# Substitutions in a minibinder against a TlpA family disulfide reductase

A tryptophan stands out at this site, in a loop just ahead of a closely spaced pair of cysteines. It belongs to the target, a TlpA family protein disulfide reductase from Chitinibacteraceae.

Target sequence: MIKQWLAILSLVASSASWAAPDFWGMSFPDLTGKPQPTKQWQGKMVVLNYWATWCSPCRQEMPEMVQLQKKYQGKVQFIGIAIDDPEPSAKFAKEIGVNYPTLIGSNSAMDLMRAQGNNLGGLPFTVFFDAKGKQVAINVGKISKEQIETQIKKYAP

Starting binder, 89 residues: RRRRRRNDEDDQFDYIYDQFMDWADDEYDKRQRRRRRRRRGGGDDDDDDDDREAFKQFKHKIKQAKNNSENGYEFMASMRREYRRYRRR

Predicted starting complex, target first:
């Protein structure tokens, strides 16, 4: 009885080694190379933004995200993942005054993007998590301030 | 070999390619302006010709990656890899 259920659970657990990446179980280096466990940002609504320095629409939308981080400080946490190298990413982040955590993505970040619903790999890509850490919405391509605020009003506590 | 990509996938690849190549061209131009300043200080024109040829080869490799990649993720990985390779000495 118990051994049979444990074997079934073991097979499910073994299959879980192939499970889609989970943002909250991951760690990414920040702009200085320091590892940042993503679980430190659990408990707030999260707006996760994937970008790159070569991506013009990414650069166009990010100043509004800076404004929104300030506006919703305490309720919403913006987090950037640059699919790019640390030095050019840090330079741009400084130039526009990014005021939220910025992380450097590698192959694992691209696997995460796909698992979050970005089938074609387009940038920019925005993912919304509620305060319980559930993915509640995505946007592929440039997103407006109004579109972000709609999600914040709907899902922020 | 590779399946034929749909029209919306081709549009996405063209978009990524154009954004990346516009950025790469601008970085190349900046680097050439710095080299011209060094050349007035006695630099060698052969270094400019070598980098021009290397950049041409890099652009060709990115065009190949655009045509050969199955999806945008494979293409982005190729772009990063080829740009790093081009920028190494």
């Amino acid at each position: 009885m118990i051994k049979q259920w444990l074997a079934i659970l073991s097979l499910v657990a073994s299959s879980a080694s192939w499970a889609a990446p989970d943002f909250w179980g991951m760690s990414f280096p920040d702009l200085t190379g320091k590892p940042q466990p993503t679980k430190q940002w659990q408990g707030k609504m999260v707006v996760l933004n994937y970008w790159a320095t070569w991506c013009s629409p990414c650069r166009q939308e990010m100043p509004e995200m800076v404004q929104l981080q300030k506006k919703y400080q305490g309720k919403v946490q913006f987090i950037g993942i640059a699919i790019d190298d640390p030095e050019p990413s840090a330079k741009f982040a400084k130039e526009i005054g990014v005021n939220y955590p910025t992380l450097i993505g590698s192959n694992s970040a691209m696997d995460l993007m796909r698992a979050q619903g970005n089938n074609l790999g387009g940038l920019p890509f925005t993912v919304f998590f509620d305060a319980k850490g559930k993915q509640v919405a995505i946007n592929v391509g440039k997103i407006s301030k109004e579109q972000i605020e709609t999600q914040i009003k709907k899902y922020a506590p | 070999r590779r399946r034929r990509r749909r029209n919306d996938e081709d549009d996405q690849f063209d978009y990524i390619y154009d954004q990346f190549m516009d950025w790469a061209d601008d970085e190349y131009d900046k680097r050439q302006r710095r080299r011209r300043r060094r050349r007035r200080g006695g630099g060698d024109d052969d270094d400019d010709d070598d980098d021009r040829e290397a950049f041409k080869q890099f652009k060709h490799k990115i065009k190949q990656a655009k045509n050969n990649s199955e999806n945008g993720y494979e293409f982005m990985a190729s772009m990063r890899r080829e740009y790093r390779r081009y920028r190494r000495r």

All structures and binding outcomes here are computational predictions, and none comes from an assay.

That tryptophan is target Trp54, and the binder approaches it with its first and third helices. Substitutions always refer to the binder, and each variant is compared with the parent, meaning the best design so far.

## Gln12→Leu/Tyr73→Val

When Gln12→Leu/Tyr73→Val is applied, contact with the target is predicted to weaken. Leu12 settles against target Leu120, which the glutamine only grazes. In the third helix, Tyr73 lies across target Met110, Met113, Arg114, Asn118, Leu120 and Gly121, hydrogen bonding to the backbone of Arg114 and Asn118. Valine, short and without a hydroxyl, keeps only Met110 and Arg114. That is the likelier cause, though the substitutions are not separated. The parent stays.

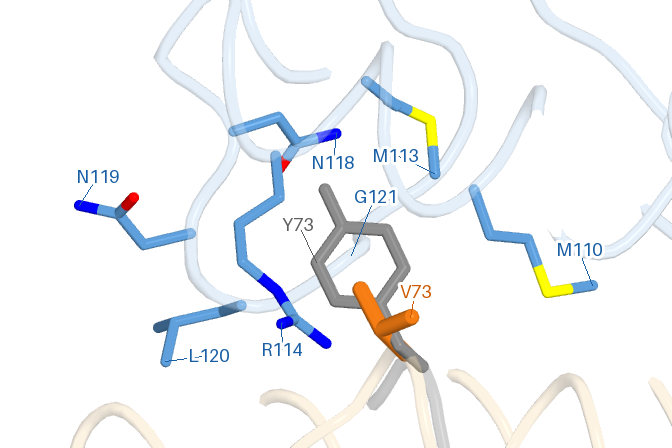
Tyr73→Val near target Met110, Arg114 and Asn118, with the old side chain gray, the new one orange and target residues blue. Here and below, any dashes link polar atoms that lie close in one sampled model; the description keeps to bonds found in a majority of the models.

## Arg80→Lys

When you put Arg80→Lys into the binder, predicted affinity falls. Arg80, in the third helix, rests against target Asp84, forms a salt bridge with Asp85 and hydrogen bonds to the Gly105 backbone. Lysine only brushes these residues, suggesting that positive charge alone cannot replace the reach and geometry of a guanidinium group. Arginine stays for now.

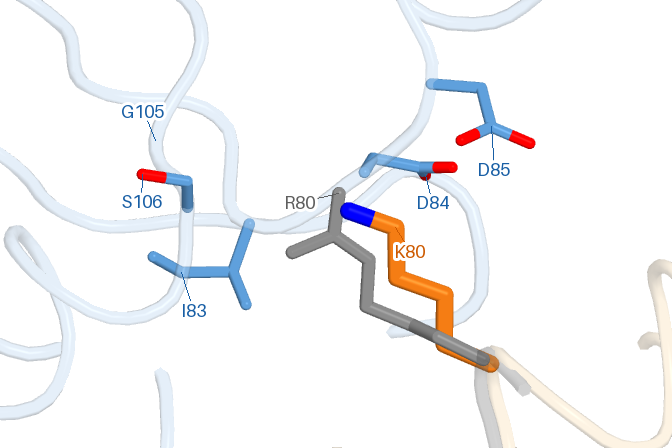
Arg80→Lys beside target Asp84, Asp85 and Gly105.

## Gln12→Arg

With Gln12→Arg, modelled binding stays about where it is. The arginine leans on target Leu120 more fully than glutamine does, but binder Glu9 loses its contact with that same leucine. The gain and loss may simply cancel, and the parent is unchanged.

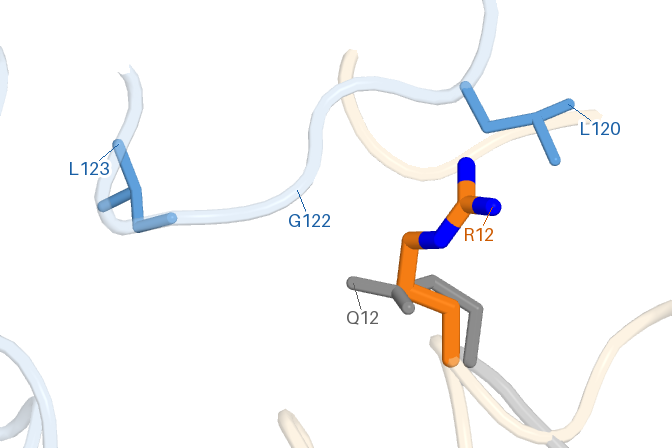
Gln12→Arg beside target Leu120, Gly122 and Leu123.

## Gln19→Asn/Met79→Phe/Arg80→Leu

For the binder carrying Gln19→Asn/Met79→Phe/Arg80→Leu, predicted association is strongly disfavored relative to the parent. Gln19, in the first helix, normally touches target Trp54 and Pro57 and hydrogen bonds to the Ser56 backbone. Met79 also meets Trp54, while Arg80 pairs with target Asp85. The variant cannot be placed reliably, so its new contacts are unknown. The shorter asparagine might miss Ser56, but no one substitution can be blamed, and all are dropped.

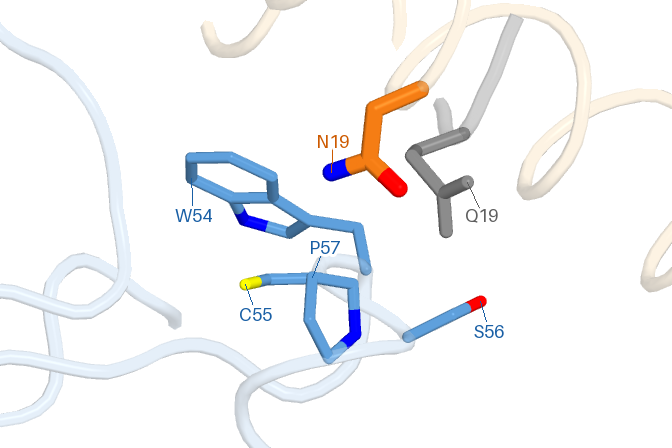
Gln19→Asn near target Trp54, Ser56 and Pro57.

## Met76→Phe

Versus the parent, the Met76→Phe variant is predicted to be the weaker binder. Met76 reaches from the third helix in among target Trp54, Met110, Gly121 and Leu123. With phenylalanine, the binding arrangement becomes uncertain. A flexible methionine plausibly follows the contours of this space better than a rigid ring can, and Met76 is retained.

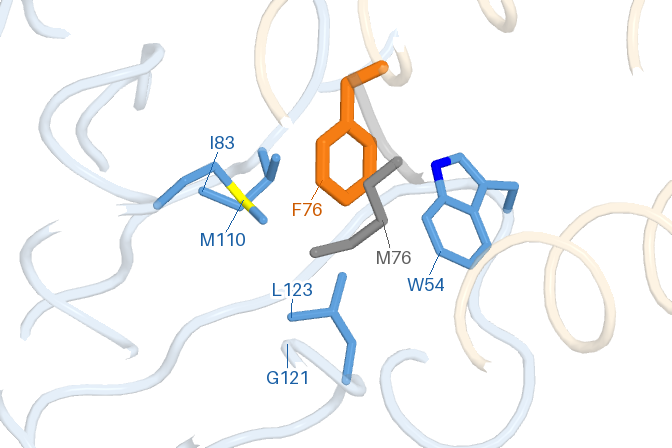
Met76→Phe among target Trp54, Met110, Gly121 and Leu123.

## Gln12→Val/Trp23→Tyr

When Gln12→Val/Trp23→Tyr is applied, the predicted interaction strengthens. Val12 gives target Leu120 a compact hydrophobic partner, and Tyr23 keeps the tryptophan's contact with target Trp54 while adding Thr53. Elsewhere, binder Tyr15 gains a hydrogen bond to the target's Leu123 backbone, and the backbone hydrogen bond from binder Gly72 to Leu120 disappears. The first helix may be seating better, although the credit cannot be divided. This becomes the parent.

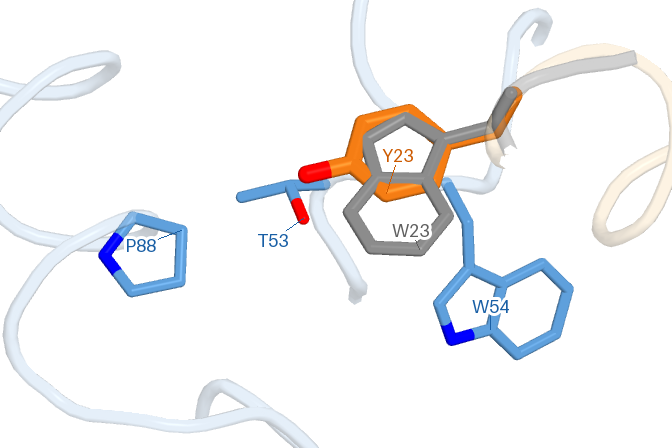
Trp23→Tyr beside target Thr53, Trp54 and Pro88.

## Arg80→Tyr/Arg84→Leu

Put Arg80→Tyr/Arg84→Leu into the binder and computed affinity falls sharply. Both arginines form salt bridges with target Asp85 in the parent, and Arg80 also hydrogen bonds to the backbone of target Asp84 and Gly105. No dependable placement emerges for the variant. Stripping all the positive charge facing this acidic loop is a reasonable suspect, as is the bulk of the tyrosine. The pair is discarded.

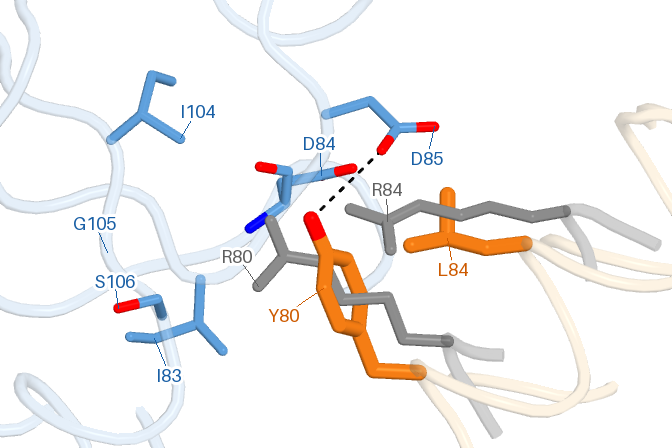
Arg80→Tyr/Arg84→Leu near target Asp84, Asp85 and Gly105.

## Arg80→Leu/Arg84→Asp

What happens to predicted binding with Arg80→Leu/Arg84→Asp is that it goes down. Leu80 only skims target Trp54, Ile83 and Met110, and the binder's new Asp84 finds no lasting partner. Both salt bridges are gone, and a carboxylate near the target's own Asp84 and Asp85 may be repelled. Neither substitution is kept.

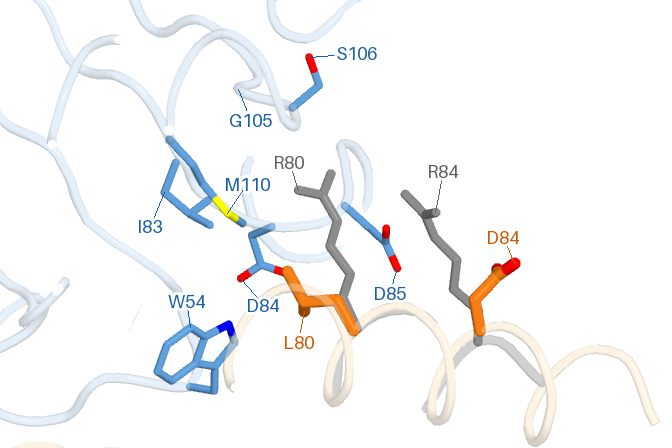
Arg80→Leu/Arg84→Asp near target Ile83, Asp84, Asp85 and Met110.

## Ile16→Leu

For the binder carrying Ile16→Leu, association is predicted to be favored over the parent. Both isomers sit against target Trp54 from the first helix, and the backbone hydrogen bond between binder Gly72 and target Leu120 returns. The contacts explain little beyond that. Leucine branches farther from the backbone and generally suits helices better, which could improve its fit against the indole. Leu16 is carried forward.

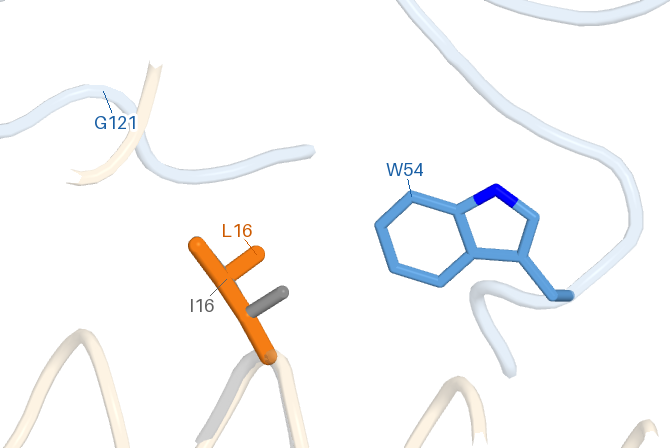
Ile16→Leu beside target Trp54 and Gly121.

## Asp8→Phe/Glu9→Leu/Tyr15→Trp

Versus the parent, Asp8→Phe/Glu9→Leu/Tyr15→Trp is probably a much weaker binder, going by the prediction. In the first helix, Phe8 loses the aspartate's contact with target Leu120, while Leu9 firms up a marginal one. Trp15 still covers target Pro57 and Leu123, but lacks the tyrosine's hydrogen bond to the Leu123 backbone. The bond from binder Gly72 goes too. Extra hydrophobic bulk seems not to repay these losses, and the parent stands.

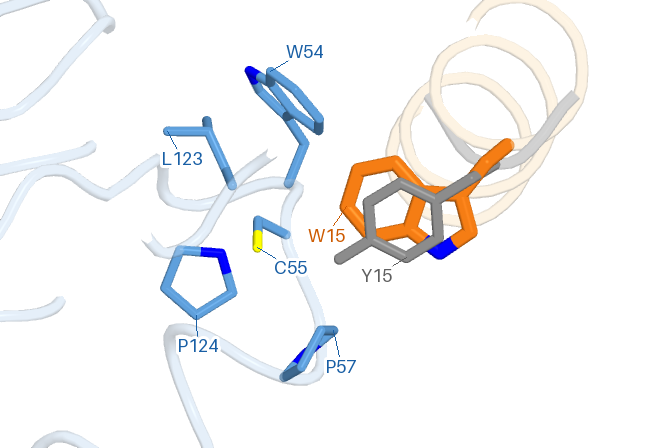
Tyr15→Trp near target Pro57, Leu123 and Pro124.

## Asn7→Pro/Asp10→Gln/Arg80→Leu

When Asn7→Pro/Asp10→Gln/Arg80→Leu is applied, modelled contact with the target strengthens. Positions 7 and 10 have no persistent target partner before or after. Leu80 gives up the arginine's salt bridge and hydrogen bonds to nestle against target Ile83. Binder Ala77 now meets target Met110, while the Gly72 hydrogen bond is lost. This is the new parent.

Leu80 also appears in two earlier variants that fare worse, but here both Gln19 and Arg84 remain. Perhaps a hydrophobic residue works at 80 when those polar anchors are intact. Pro7 and Gln10 could also help by shaping the start of the first helix, so leucine cannot claim the gain alone.

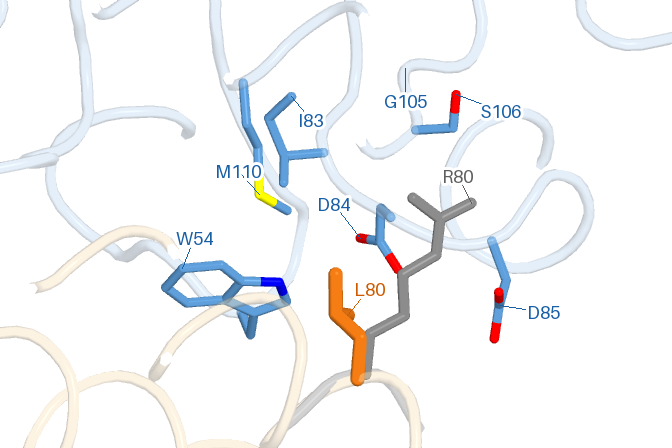
Arg80→Leu near target Ile83, Asp85 and Met110.

## Leu16→Ile/Tyr23→Trp

When you put Leu16→Ile/Tyr23→Trp into the binder, expected affinity falls. Both restored starting residues still touch target Trp54, but position 23 loses Thr53, and binder Gln19 slips off Trp54. This agrees with the earlier gains and suggests that exact shape matters around the indole. Leu16 and Tyr23 stay.

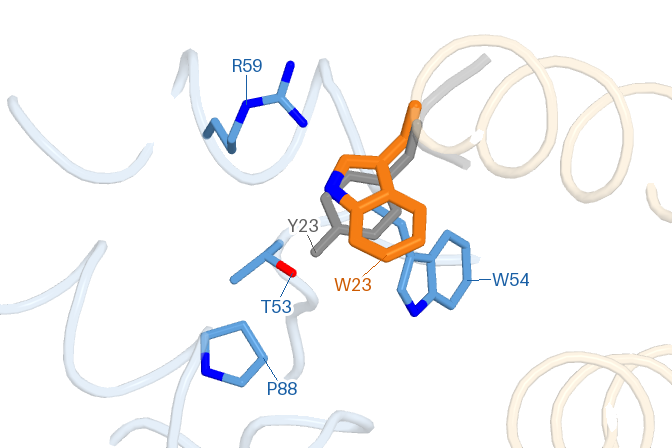
Tyr23→Trp beside target Thr53, Trp54 and Arg59.

## Lys61→Arg/Met79→Phe

With Lys61→Arg/Met79→Phe, computed binding stays roughly put. Position 61, in the second helix, does not engage the target with either side chain. Phe79 takes over methionine's contact with target Trp54, and binder Gly72 regains its hydrogen bond to target Leu120. With no clear benefit, the parent remains.

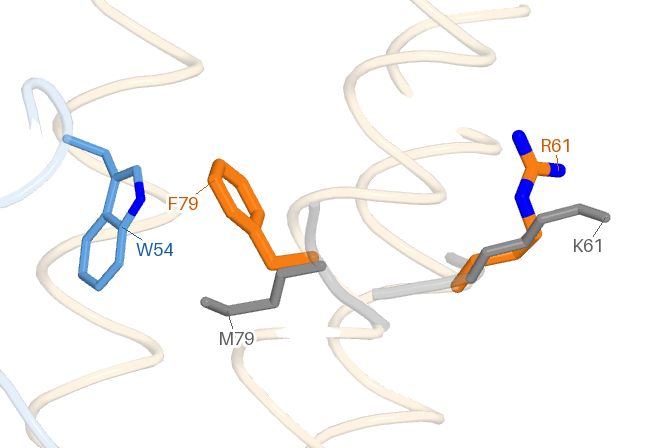
Lys61→Arg/Met79→Phe, with target Trp54 drawn.

## Gln19→Ser/Arg84→Val

For the binder carrying Gln19→Ser/Arg84→Val, modelled association is far less favorable than for the parent. Ser19 loses the hydrogen bond to the target's Ser56 backbone and hardly reaches Trp54. Val84 gives up the remaining salt bridge to target Asp85, and binder Ala77 leaves target Met110. Both long polar side chains look valuable, though their shares of the loss are unresolved. The variant is dropped.

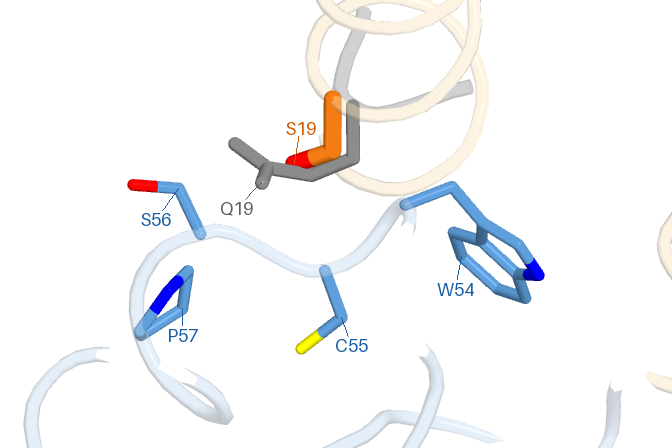
Gln19→Ser near target Trp54, Ser56 and Pro57.

## Met79→Phe

Versus the parent, Met79→Phe alone is predicted to be about an equally good binder. Either side chain lies against target Trp54. The hydrogen bond from binder Gly72 returns, while Ala77 loses target Met110. Position 79 apparently tolerates a ring without profiting from it, so Met79 stays.

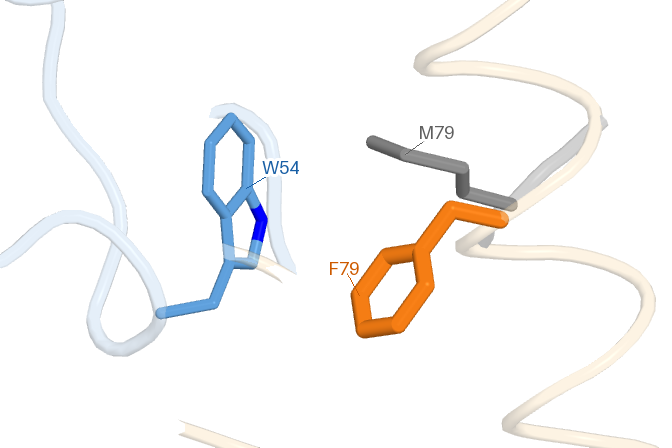
Met79→Phe beside target Trp54.

## The resulting design

The best design overall carries Asn7→Pro/Asp10→Gln/Gln12→Val/Ile16→Leu/Trp23→Tyr/Arg80→Leu. It is predicted to bind far better than the starting design, with a confidently modelled interface.

Final sequence: RRRRRRPDEQDVFDYLYDQFMDYADDEYDKRQRRRRRRRRGGGDDDDDDDDREAFKQFKHKIKQAKNNSENGYEFMASMLREYRRYRRR

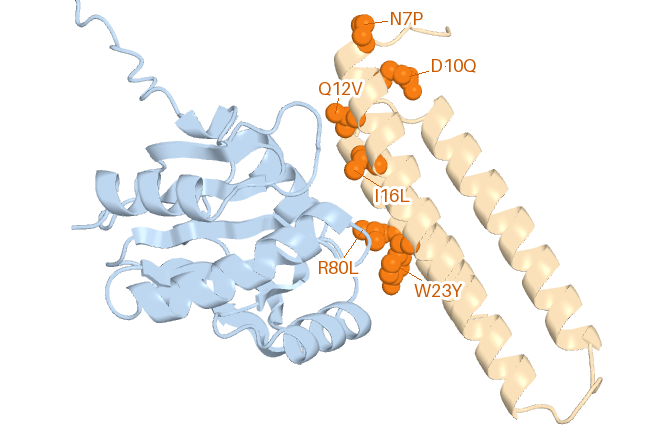
The whole final complex, with the target pale blue, the binder pale orange and side chains that differ from the start as orange spheres.

## What this target wants from a binder

The predictions favor a closely fitted, mostly hydrophobic surround for target Trp54, built from binder Leu16, Phe20, Tyr23, Met76 and Met79. Leucine is preferred to isoleucine at 16, and methionine to phenylalanine at 76, while 79 accepts either methionine or phenylalanine. Nearby, binder Val12 suits target Leu120.

They also favor side chains that cover surface while hydrogen bonding to the target's backbone: binder Tyr15 to Leu123, Gln19 to Ser56, and Tyr73 to Arg114 and Asn118. At the acidic loop, the preferred arrangement pairs binder Arg84 with target Asp85 and sets binder Leu80 against target Ile83.

Avoid shortening Gln19 or Tyr73, swapping Tyr15 for tryptophan, or removing the charge of Arg84. Every variant that does so fares worse, although each carries other substitutions too. Lysine is a poor stand-in for arginine at 80. Finally, the Gly72 backbone hydrogen bond is an unreliable guide, since predicted binding improves both with and without it.